Tuning a minibinder against a putative DNA glycosylase

The target is a putative 3-methyladenine DNA glycosylase from the Bacteroidota/Chlorobiota group: MVTLCMPEPLPKEFYLQNTEYVARQLIGCILSVPGYHVRLTETEAYLPANDAACHASRGITRRNAPMFNDGGILYLYLIYGLHWCCNIVTEPAGLGAAVLLRAGIVGTTLADLVPGPGAATRLISGPGRLTRHLRLDGRQNCVSVLGSAGFSVQRDIHTDTYQQHIQATPRIGITHGREHLLRFVVDGS

The starting design is a 67-residue, four-helix minibinder: MTKAEKGLKFLRKELKKFLKENPDFYKEIGAQALYNGAEMVMYDYFPEDDEEVIQKVLDEFVKILEQ

Folding the sequences together gives this model.
């Protein structure tokens, strides 16, 4: 039997941490879903309190209910009838927080994600475009990323290279609350 | 009409349709999600991924969402 040493998935405790920290730490990590792997290059944090752009602080609804679970699950919402945005829920149950996945380098194997010119050409930017490219939709809402059914997030030996080149900026598509630098992106993205 | 004007007109139509079908969406999720979805609508509308035109449309669209 040939044993390949696979990265360990990030544990649940990682996702129960502060959302801004999780959003930053996800940069350069690999999200694995059935058929695809993505090295995350752009994330945005949506905080449970004092965040005008995060309406979850105004209370739980049927649509936003996944945000109020313990961290470590996907949260997907449909918009304009056909487009999905994908988030990873964070912090302990009851708080309503998540990280939006905005961009990443996509491949069908982990080898496709080794840094270099080839990998850079597979960058997919835009949360709807990324979600579509990964073939994700409402069927993955509330699916765990803790390592079951082909869904996991892991670090690899290259994650720290990306971590050294993060910019924090205001979030995209807002005009208020821009003093909060809650968008994390790899330089040159 | 310019490309950007046509794109914005289409996007405003899609927004109106969506909010009519989802009257609670803004209250539940917020305007940023409407912006994020609009990026996708614009990439579908402009088949060559005309980034400059798309960004021009989206810059005008965010002003509409502030209302």

Binder helix 3 crosses the site, meeting the target's strand residues Y46, Y77, H83 and R102 and its P127–R132 helix. Helix 2 lies against target H55, T61 and R63, helix 1 against target I79 and Y80, and helix 4 against the target's I172–H176 loop.

Nothing here is measured in a lab: every structure and outcome is a computed prediction. Each mutant is compared with the parent, the best design so far, and changes always name binder residues.

1. F18W/A38G reduces predicted binding. In the parent, binder F18 rests against target I79 and Y80, and binder A38 grazes that same tyrosine. The mutant cannot be placed reliably, so no contacts show whether the larger ring or the lost methyl group is responsible.

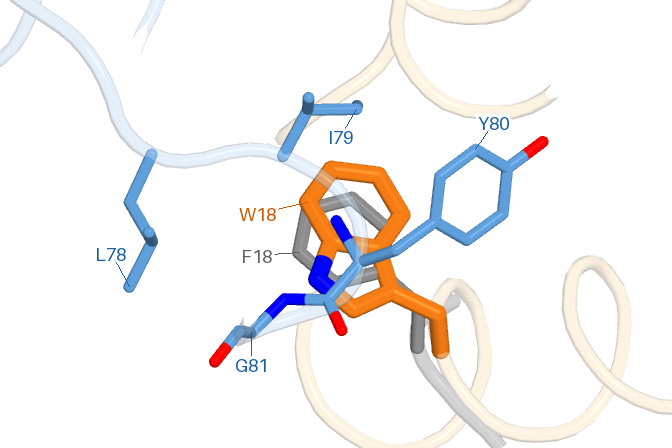
F18W beside target L78, I79, Y80 and G81, with the old side chain gray, the new one orange and the target's residues blue. In every panel, a dashed line is a polar contact in that particular model; a bond that most other predictions lack is treated as absent in the text.

2. I29M/Q32Y/Y43W leaves predicted binding essentially unchanged, and the parent stays. Methionine trades target N64 for H55, tyrosine keeps the hydrogen bond to target Y46 and adds one to E44, and tryptophan takes over the contact with target R129. Losses elsewhere, including binder N36's hydrogen bond to target R102, may offset the gains.

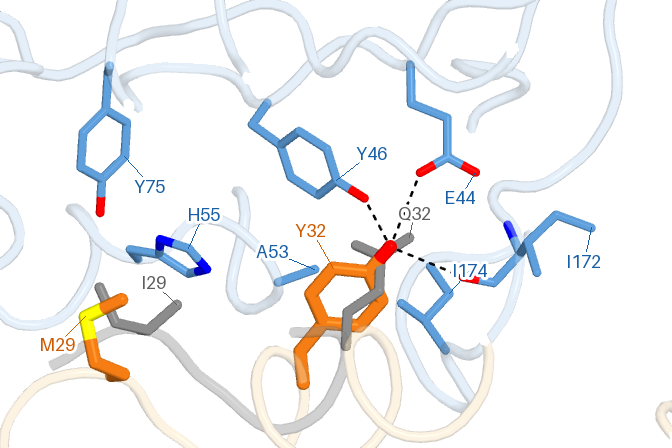
Q32Y and I29M among target E44, Y46, A53, H55 and I174.

3. N22P/N36S ranks far worse. Binder N22 only brushes target R63, but binder N36 hydrogen bonds to target R102 and touches P127. Serine may be too short for that role, and proline may constrain the binder's loop, though the mutant has no dependable placement to check.

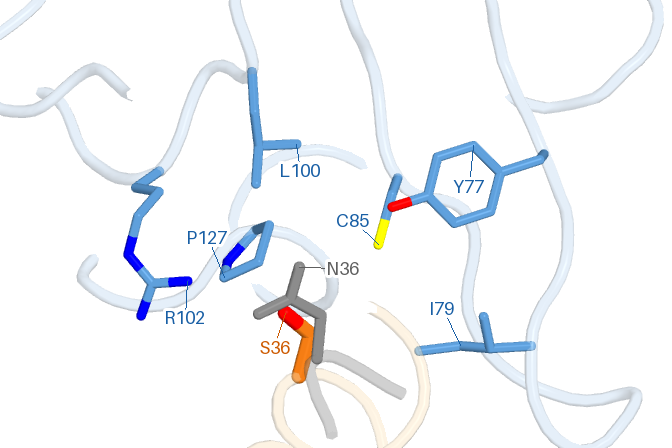
N36S with target Y77, C85, R102 and P127.

4. L15E/F18W/I29M greatly improves predicted binding and becomes the parent. Tryptophan extends phenylalanine's coverage of target I79 and Y80 to L78 and G81. Flexible methionine again reaches target H55 while keeping R63 and Y77, and glutamate retains little of leucine's contact with target Y80. Broader packing is a plausible cause, but F18W and I29M each appeared earlier without a gain, so the combination seems to matter.

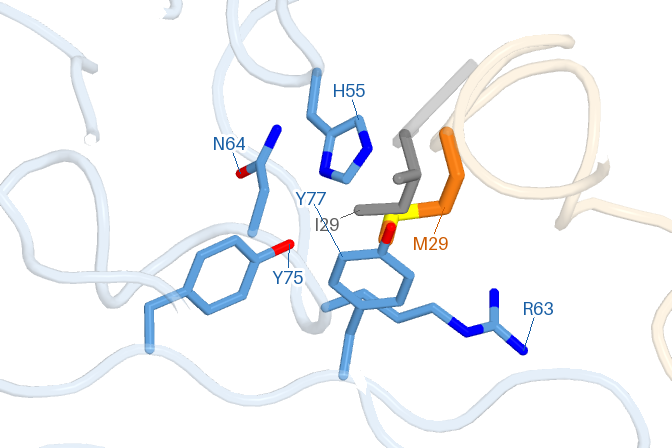
I29M amid target H55, R63, N64 and Y77.

5. N36L/E66D ranks better, and both changes are carried forward. Leucine gives up asparagine's hydrogen bonds to target Y77 and R102 and settles against target I79, C85 and P127, a nonpolar patch that probably suits it. The shorter aspartate loosens contact with target T175. Meanwhile, binder W18 shifts to lie against target Y80 and L82.

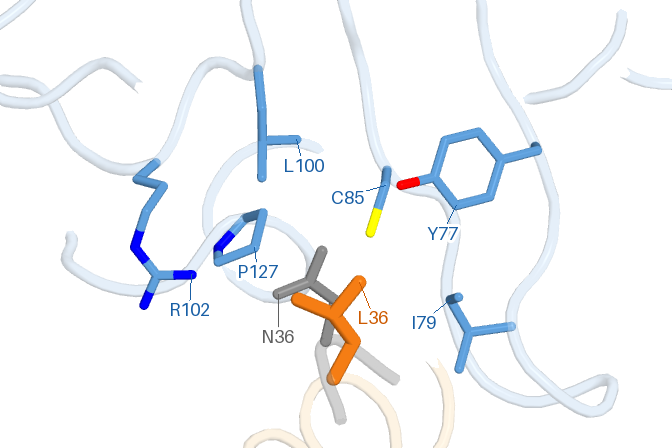
N36L among target Y77, I79, C85, R102 and P127.

6. With K27I/E28S, predicted binding is sharply reduced. Binder position 27 skims target R58 before and after. Serine keeps glutamate's hydrogen bond to target T61 but loses its salt bridge to target R63 and its backbone hydrogen bond to target R58, and the binder shifts. The missing negative charge is a likely cause.

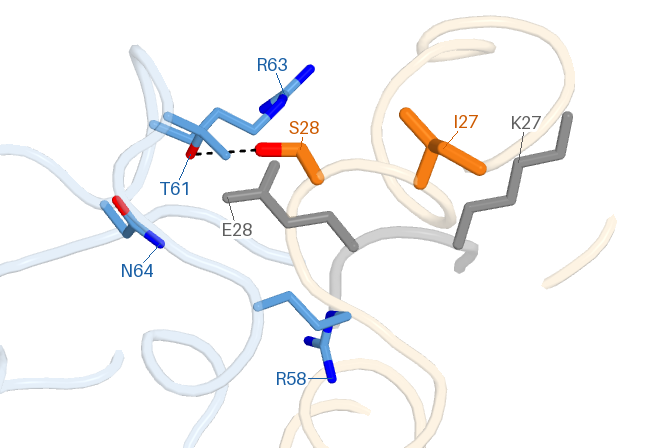
E28S and K27I near target R58, T61 and R63.

7. Y26R/L34I/Y35D ranks far worse, with no trustworthy bound arrangement. In the parent, binder L34 leans on target Y80, binder Y26 just reaches it, and binder Y35 covers target I172 and G173. Putting a charge against that nonpolar stretch could be costly, as could a β-branched isoleucine within a helix.

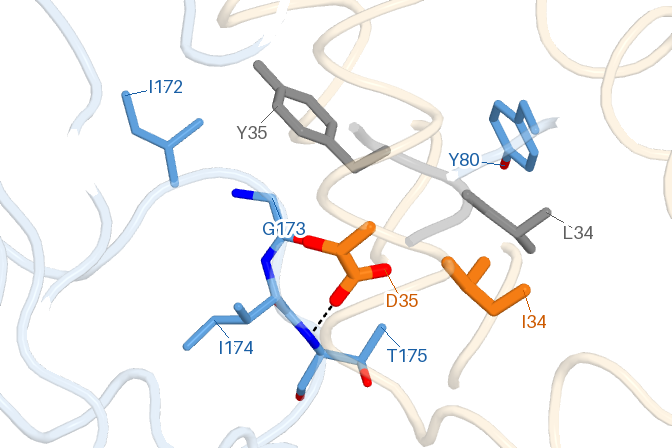
Y35D and L34I with target Y80, I172 and G173.

8. Predicted binding is reduced for Q32S/L34M. Glutamine hydrogen bonds to target Y46 and lies along G173 and I174, whereas the short serine bonds to the backbone of target A53. Methionine stays on target Y80 and adds a backbone hydrogen bond as the binder shifts, which apparently does not make up for glutamine's reach.

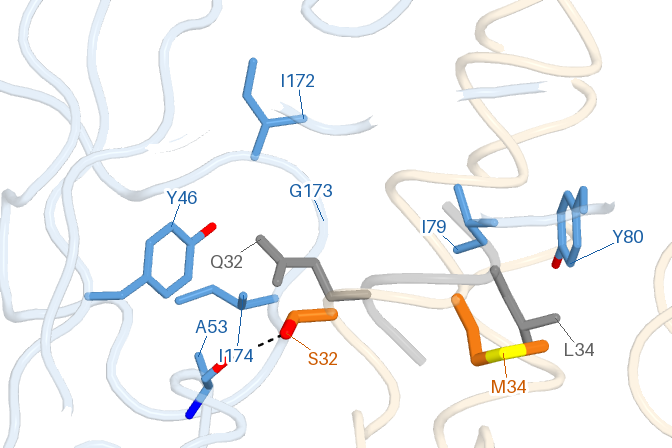
Q32S and L34M with target Y46, A53, Y80 and I174.

9. Q32L/D44I ranks far worse. Leucine fills roughly glutamine's space but cannot hydrogen bond to target Y46. Isoleucine replaces the salt bridge to target R132 with packing against H83 and R132, and the binder moves. Either polar loss could matter, although the Y46 bond is also missing in mutant 8.

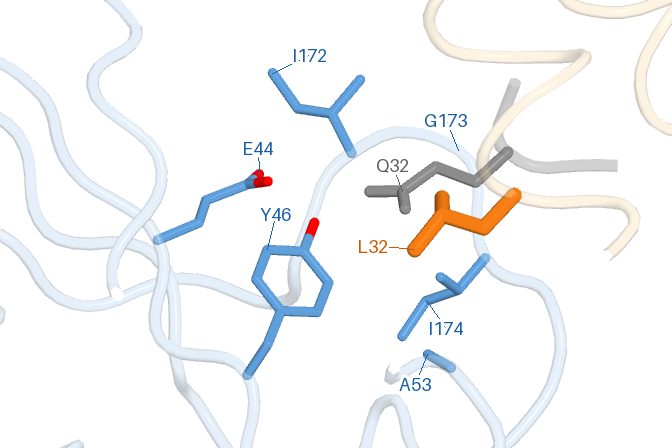
Q32L beside target Y46, A53, G173 and I174.

10. W18L/M40S/F61Y strongly reduces predicted binding. Methionine spans target H83, G128 and R129, of which serine keeps only H83. Leucine holds target Y80 but loses L82. The new binder Y61 hydrogen bonds to target Y80, yet shrinking two large side chains seems to cost more than this returns.

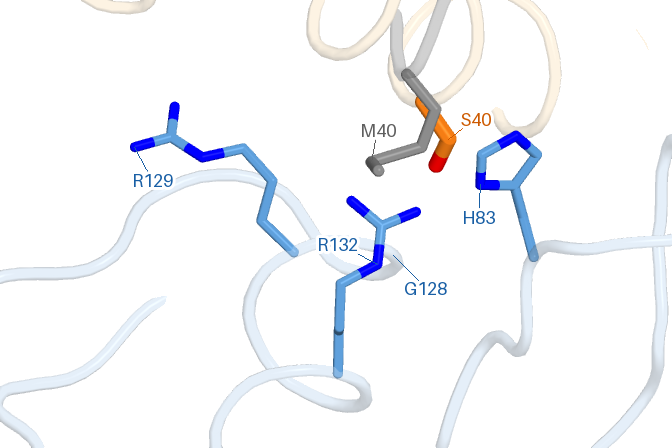
M40S next to target H83, G128 and R129.

11. E28N/G37R/M40Y ranks far worse and cannot be positioned with confidence. Asparagine removes the charge that pairs with target R63. Binder G37 sits near target I79 and L82, where arginine may not fit, and a rigid tyrosine may not follow methionine's path between target H83 and G128. These possibilities cannot be separated.

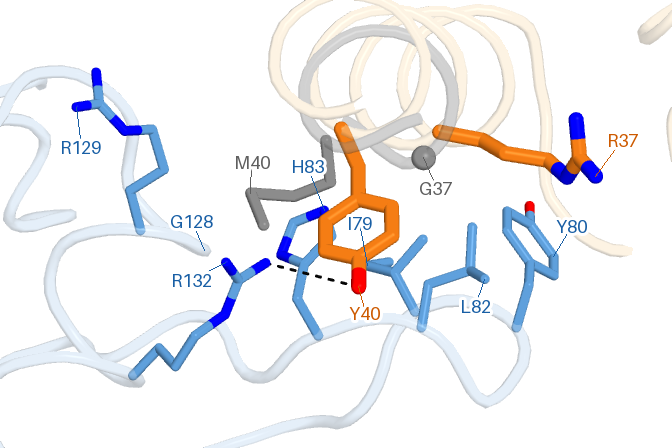
M40Y and G37R with target I79, L82, H83 and G128.

12. For E28H/Y35L, predicted binding is much reduced. Histidine loses glutamate's links to target T61 and R63 and makes only glancing contact with target R58 and N64. Leucine keeps target G173 but not I172, and the binder shifts. As in mutant 6, losing the salt bridge is a reasonable suspect.

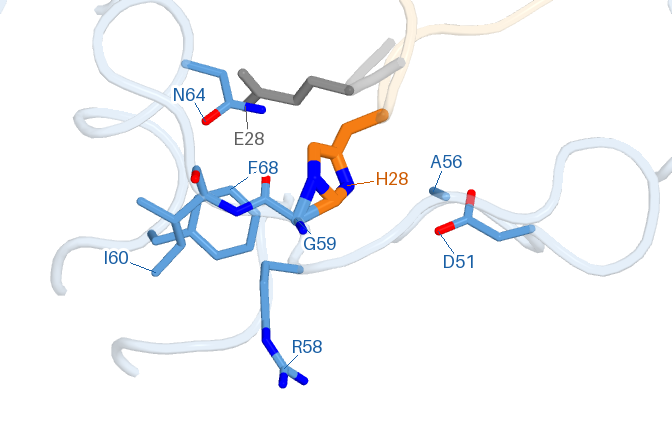
E28H near target R58 and N64, with the old binder laid onto the new pose.

13. A38G/D44Y improves predicted binding and becomes the parent. Tyrosine exchanges the salt bridge to target R132 for packing against H83 and R132, flat groups that suit an aromatic ring. Glycine comes just within reach of target Y80, and as the binder resettles, its W18 regains target L78 and I79. The salt bridge thus looks dispensable. Still, isoleucine met the same partners in mutant 9 and A38G was part of mutant 1, so neither change earns sole credit.

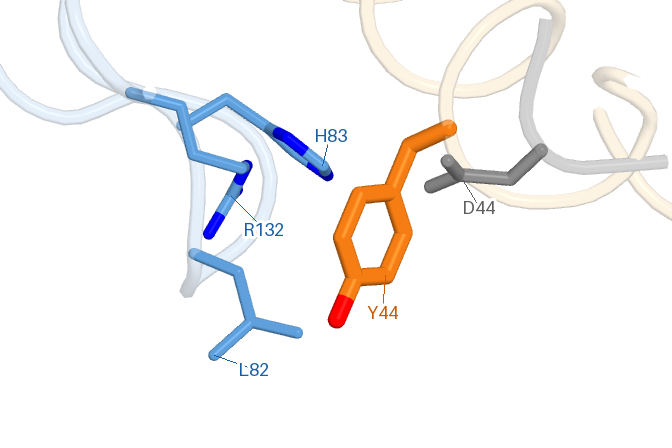
D44Y beside target L82, H83 and R132.

14. M29S/Y35R/Y45K ranks far worse, leaving the binder's position uncertain. In the parent, binder M29 spans target H55, R63 and Y77, binder Y35 covers target I172 and G173, and binder Y45 grazes target L82 and H83. The mutant probably sacrifices packing while bringing positive charges toward an arginine-rich site.

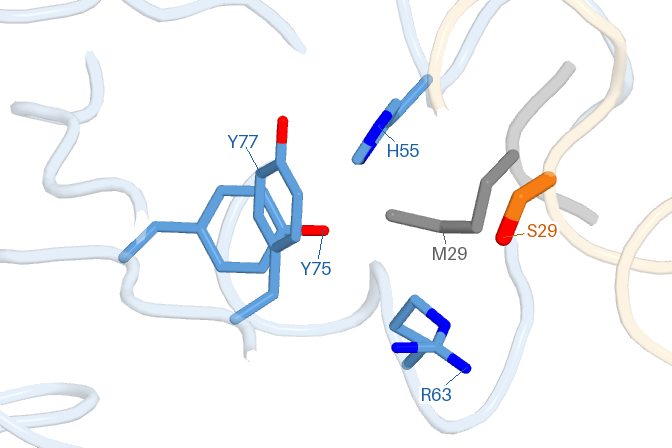
M29S with target H55, R63, Y75 and Y77.

15. W18F/F25Y greatly reduces predicted binding. Phenylalanine keeps target I79 and Y80 but gives up L78 and G81. Tyrosine preserves contact with target R63 and I79 and adds a hydrogen bond to the target's L78 backbone. Elsewhere, binder L36 loses target C85 and P127, suggesting that even conservative swaps can disturb packing on another helix.

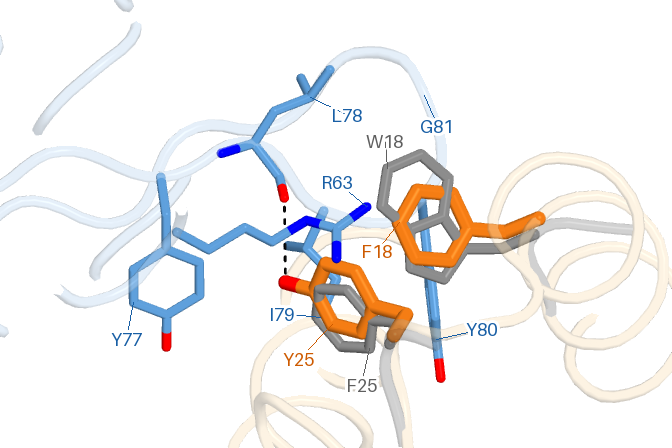
W18F and F25Y with target R63, L78, I79, Y80 and G81.

16. N22K/V62A ranks far worse. Asparagine's hydrogen bond to target R63 disappears, and lysine, perhaps repelled by the arginine, finds no stable partner. Valine rests on target G173, whereas alanine only brushes I174. Either of these small contacts may matter more than its size suggests.

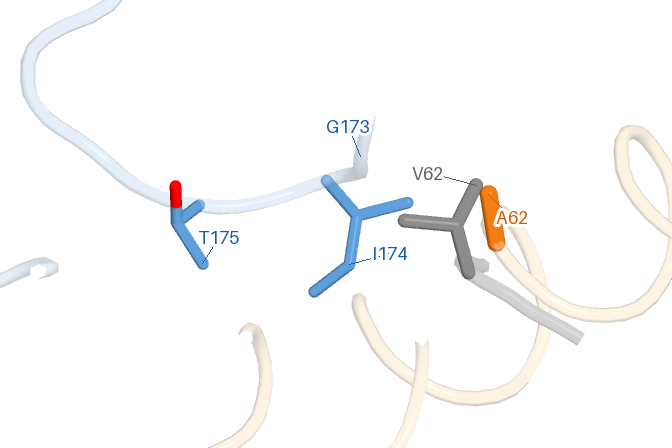
V62A beside target G173, I174 and T175.

17. Predicted binding is steeply reduced with F25Q/E28L, and no reliable complex emerges. In the parent, binder F25 lies against target R63 and I79, while binder E28 touches target T61 and pairs with R63. Removing both the ring and the charge plausibly undoes the hold on that arginine.

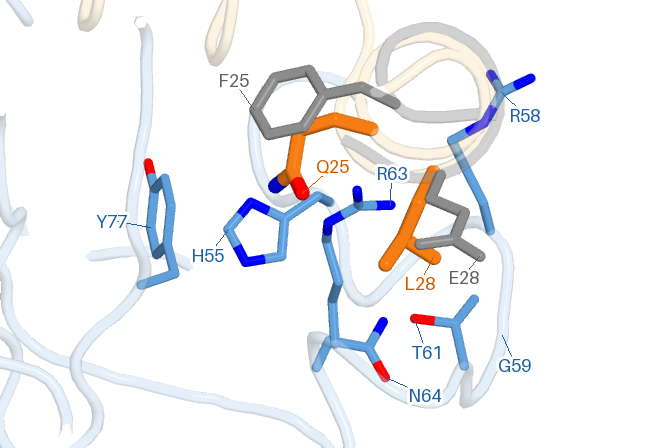
E28L and F25Q near target T61, R63 and Y77, with the mutant laid onto the earlier design's pose.

The best design is mutant 13, which carries L15E/F18W/I29M/N36L/A38G/D44Y/E66D. It ranks far better than the start, and its interface is predicted with confidence.

Its sequence is: MTKAEKGLKFLRKEEKKWLKENPDFYKEMGAQALYLGGEMVMYYYFPEDDEEVIQKVLDEFVKILDQ

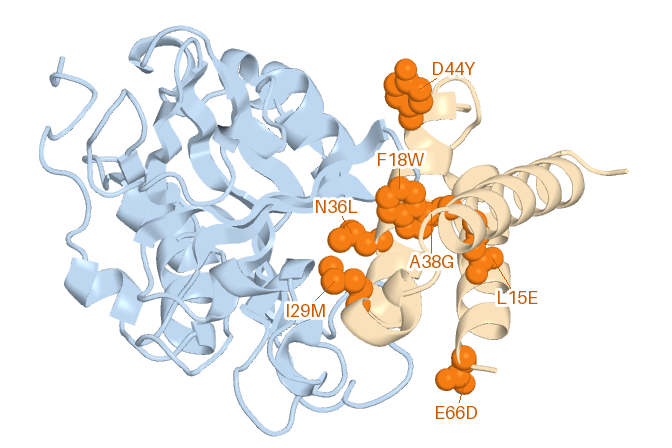
The whole final complex, with the target pale blue, the binder pale orange and the side chains that differ from the start as orange spheres.

What does this target want from a binder? Every mutant combines changes, so preferences at single positions are inferences. The predictions favor broad packing: binder W18 across target L78–G81, a flexible M29 among target H55, R63 and Y77, and an aromatic Y35 over target I172 and G173. Further along helix 3, they favor a nonpolar L36 against target C85, L100 and P127, a long M40 between target H83 and G128, and, together with binder G38, an aromatic Y44 against target H83 and R132.

They also favor a few polar anchors. Binder Q32 has the length and hydrogen bonding to engage target Y46, while an acidic binder E28 pairs with target R63, supported by the binder's N22, D24 and F25. Designs rank worse when they drop these anchors, shrink binder positions 18, 40 or 62, or put a charge at 35 or a positive one at 22 or 37. An extra hydrogen bond is no guarantee of better predicted binding when packing is lost along the way.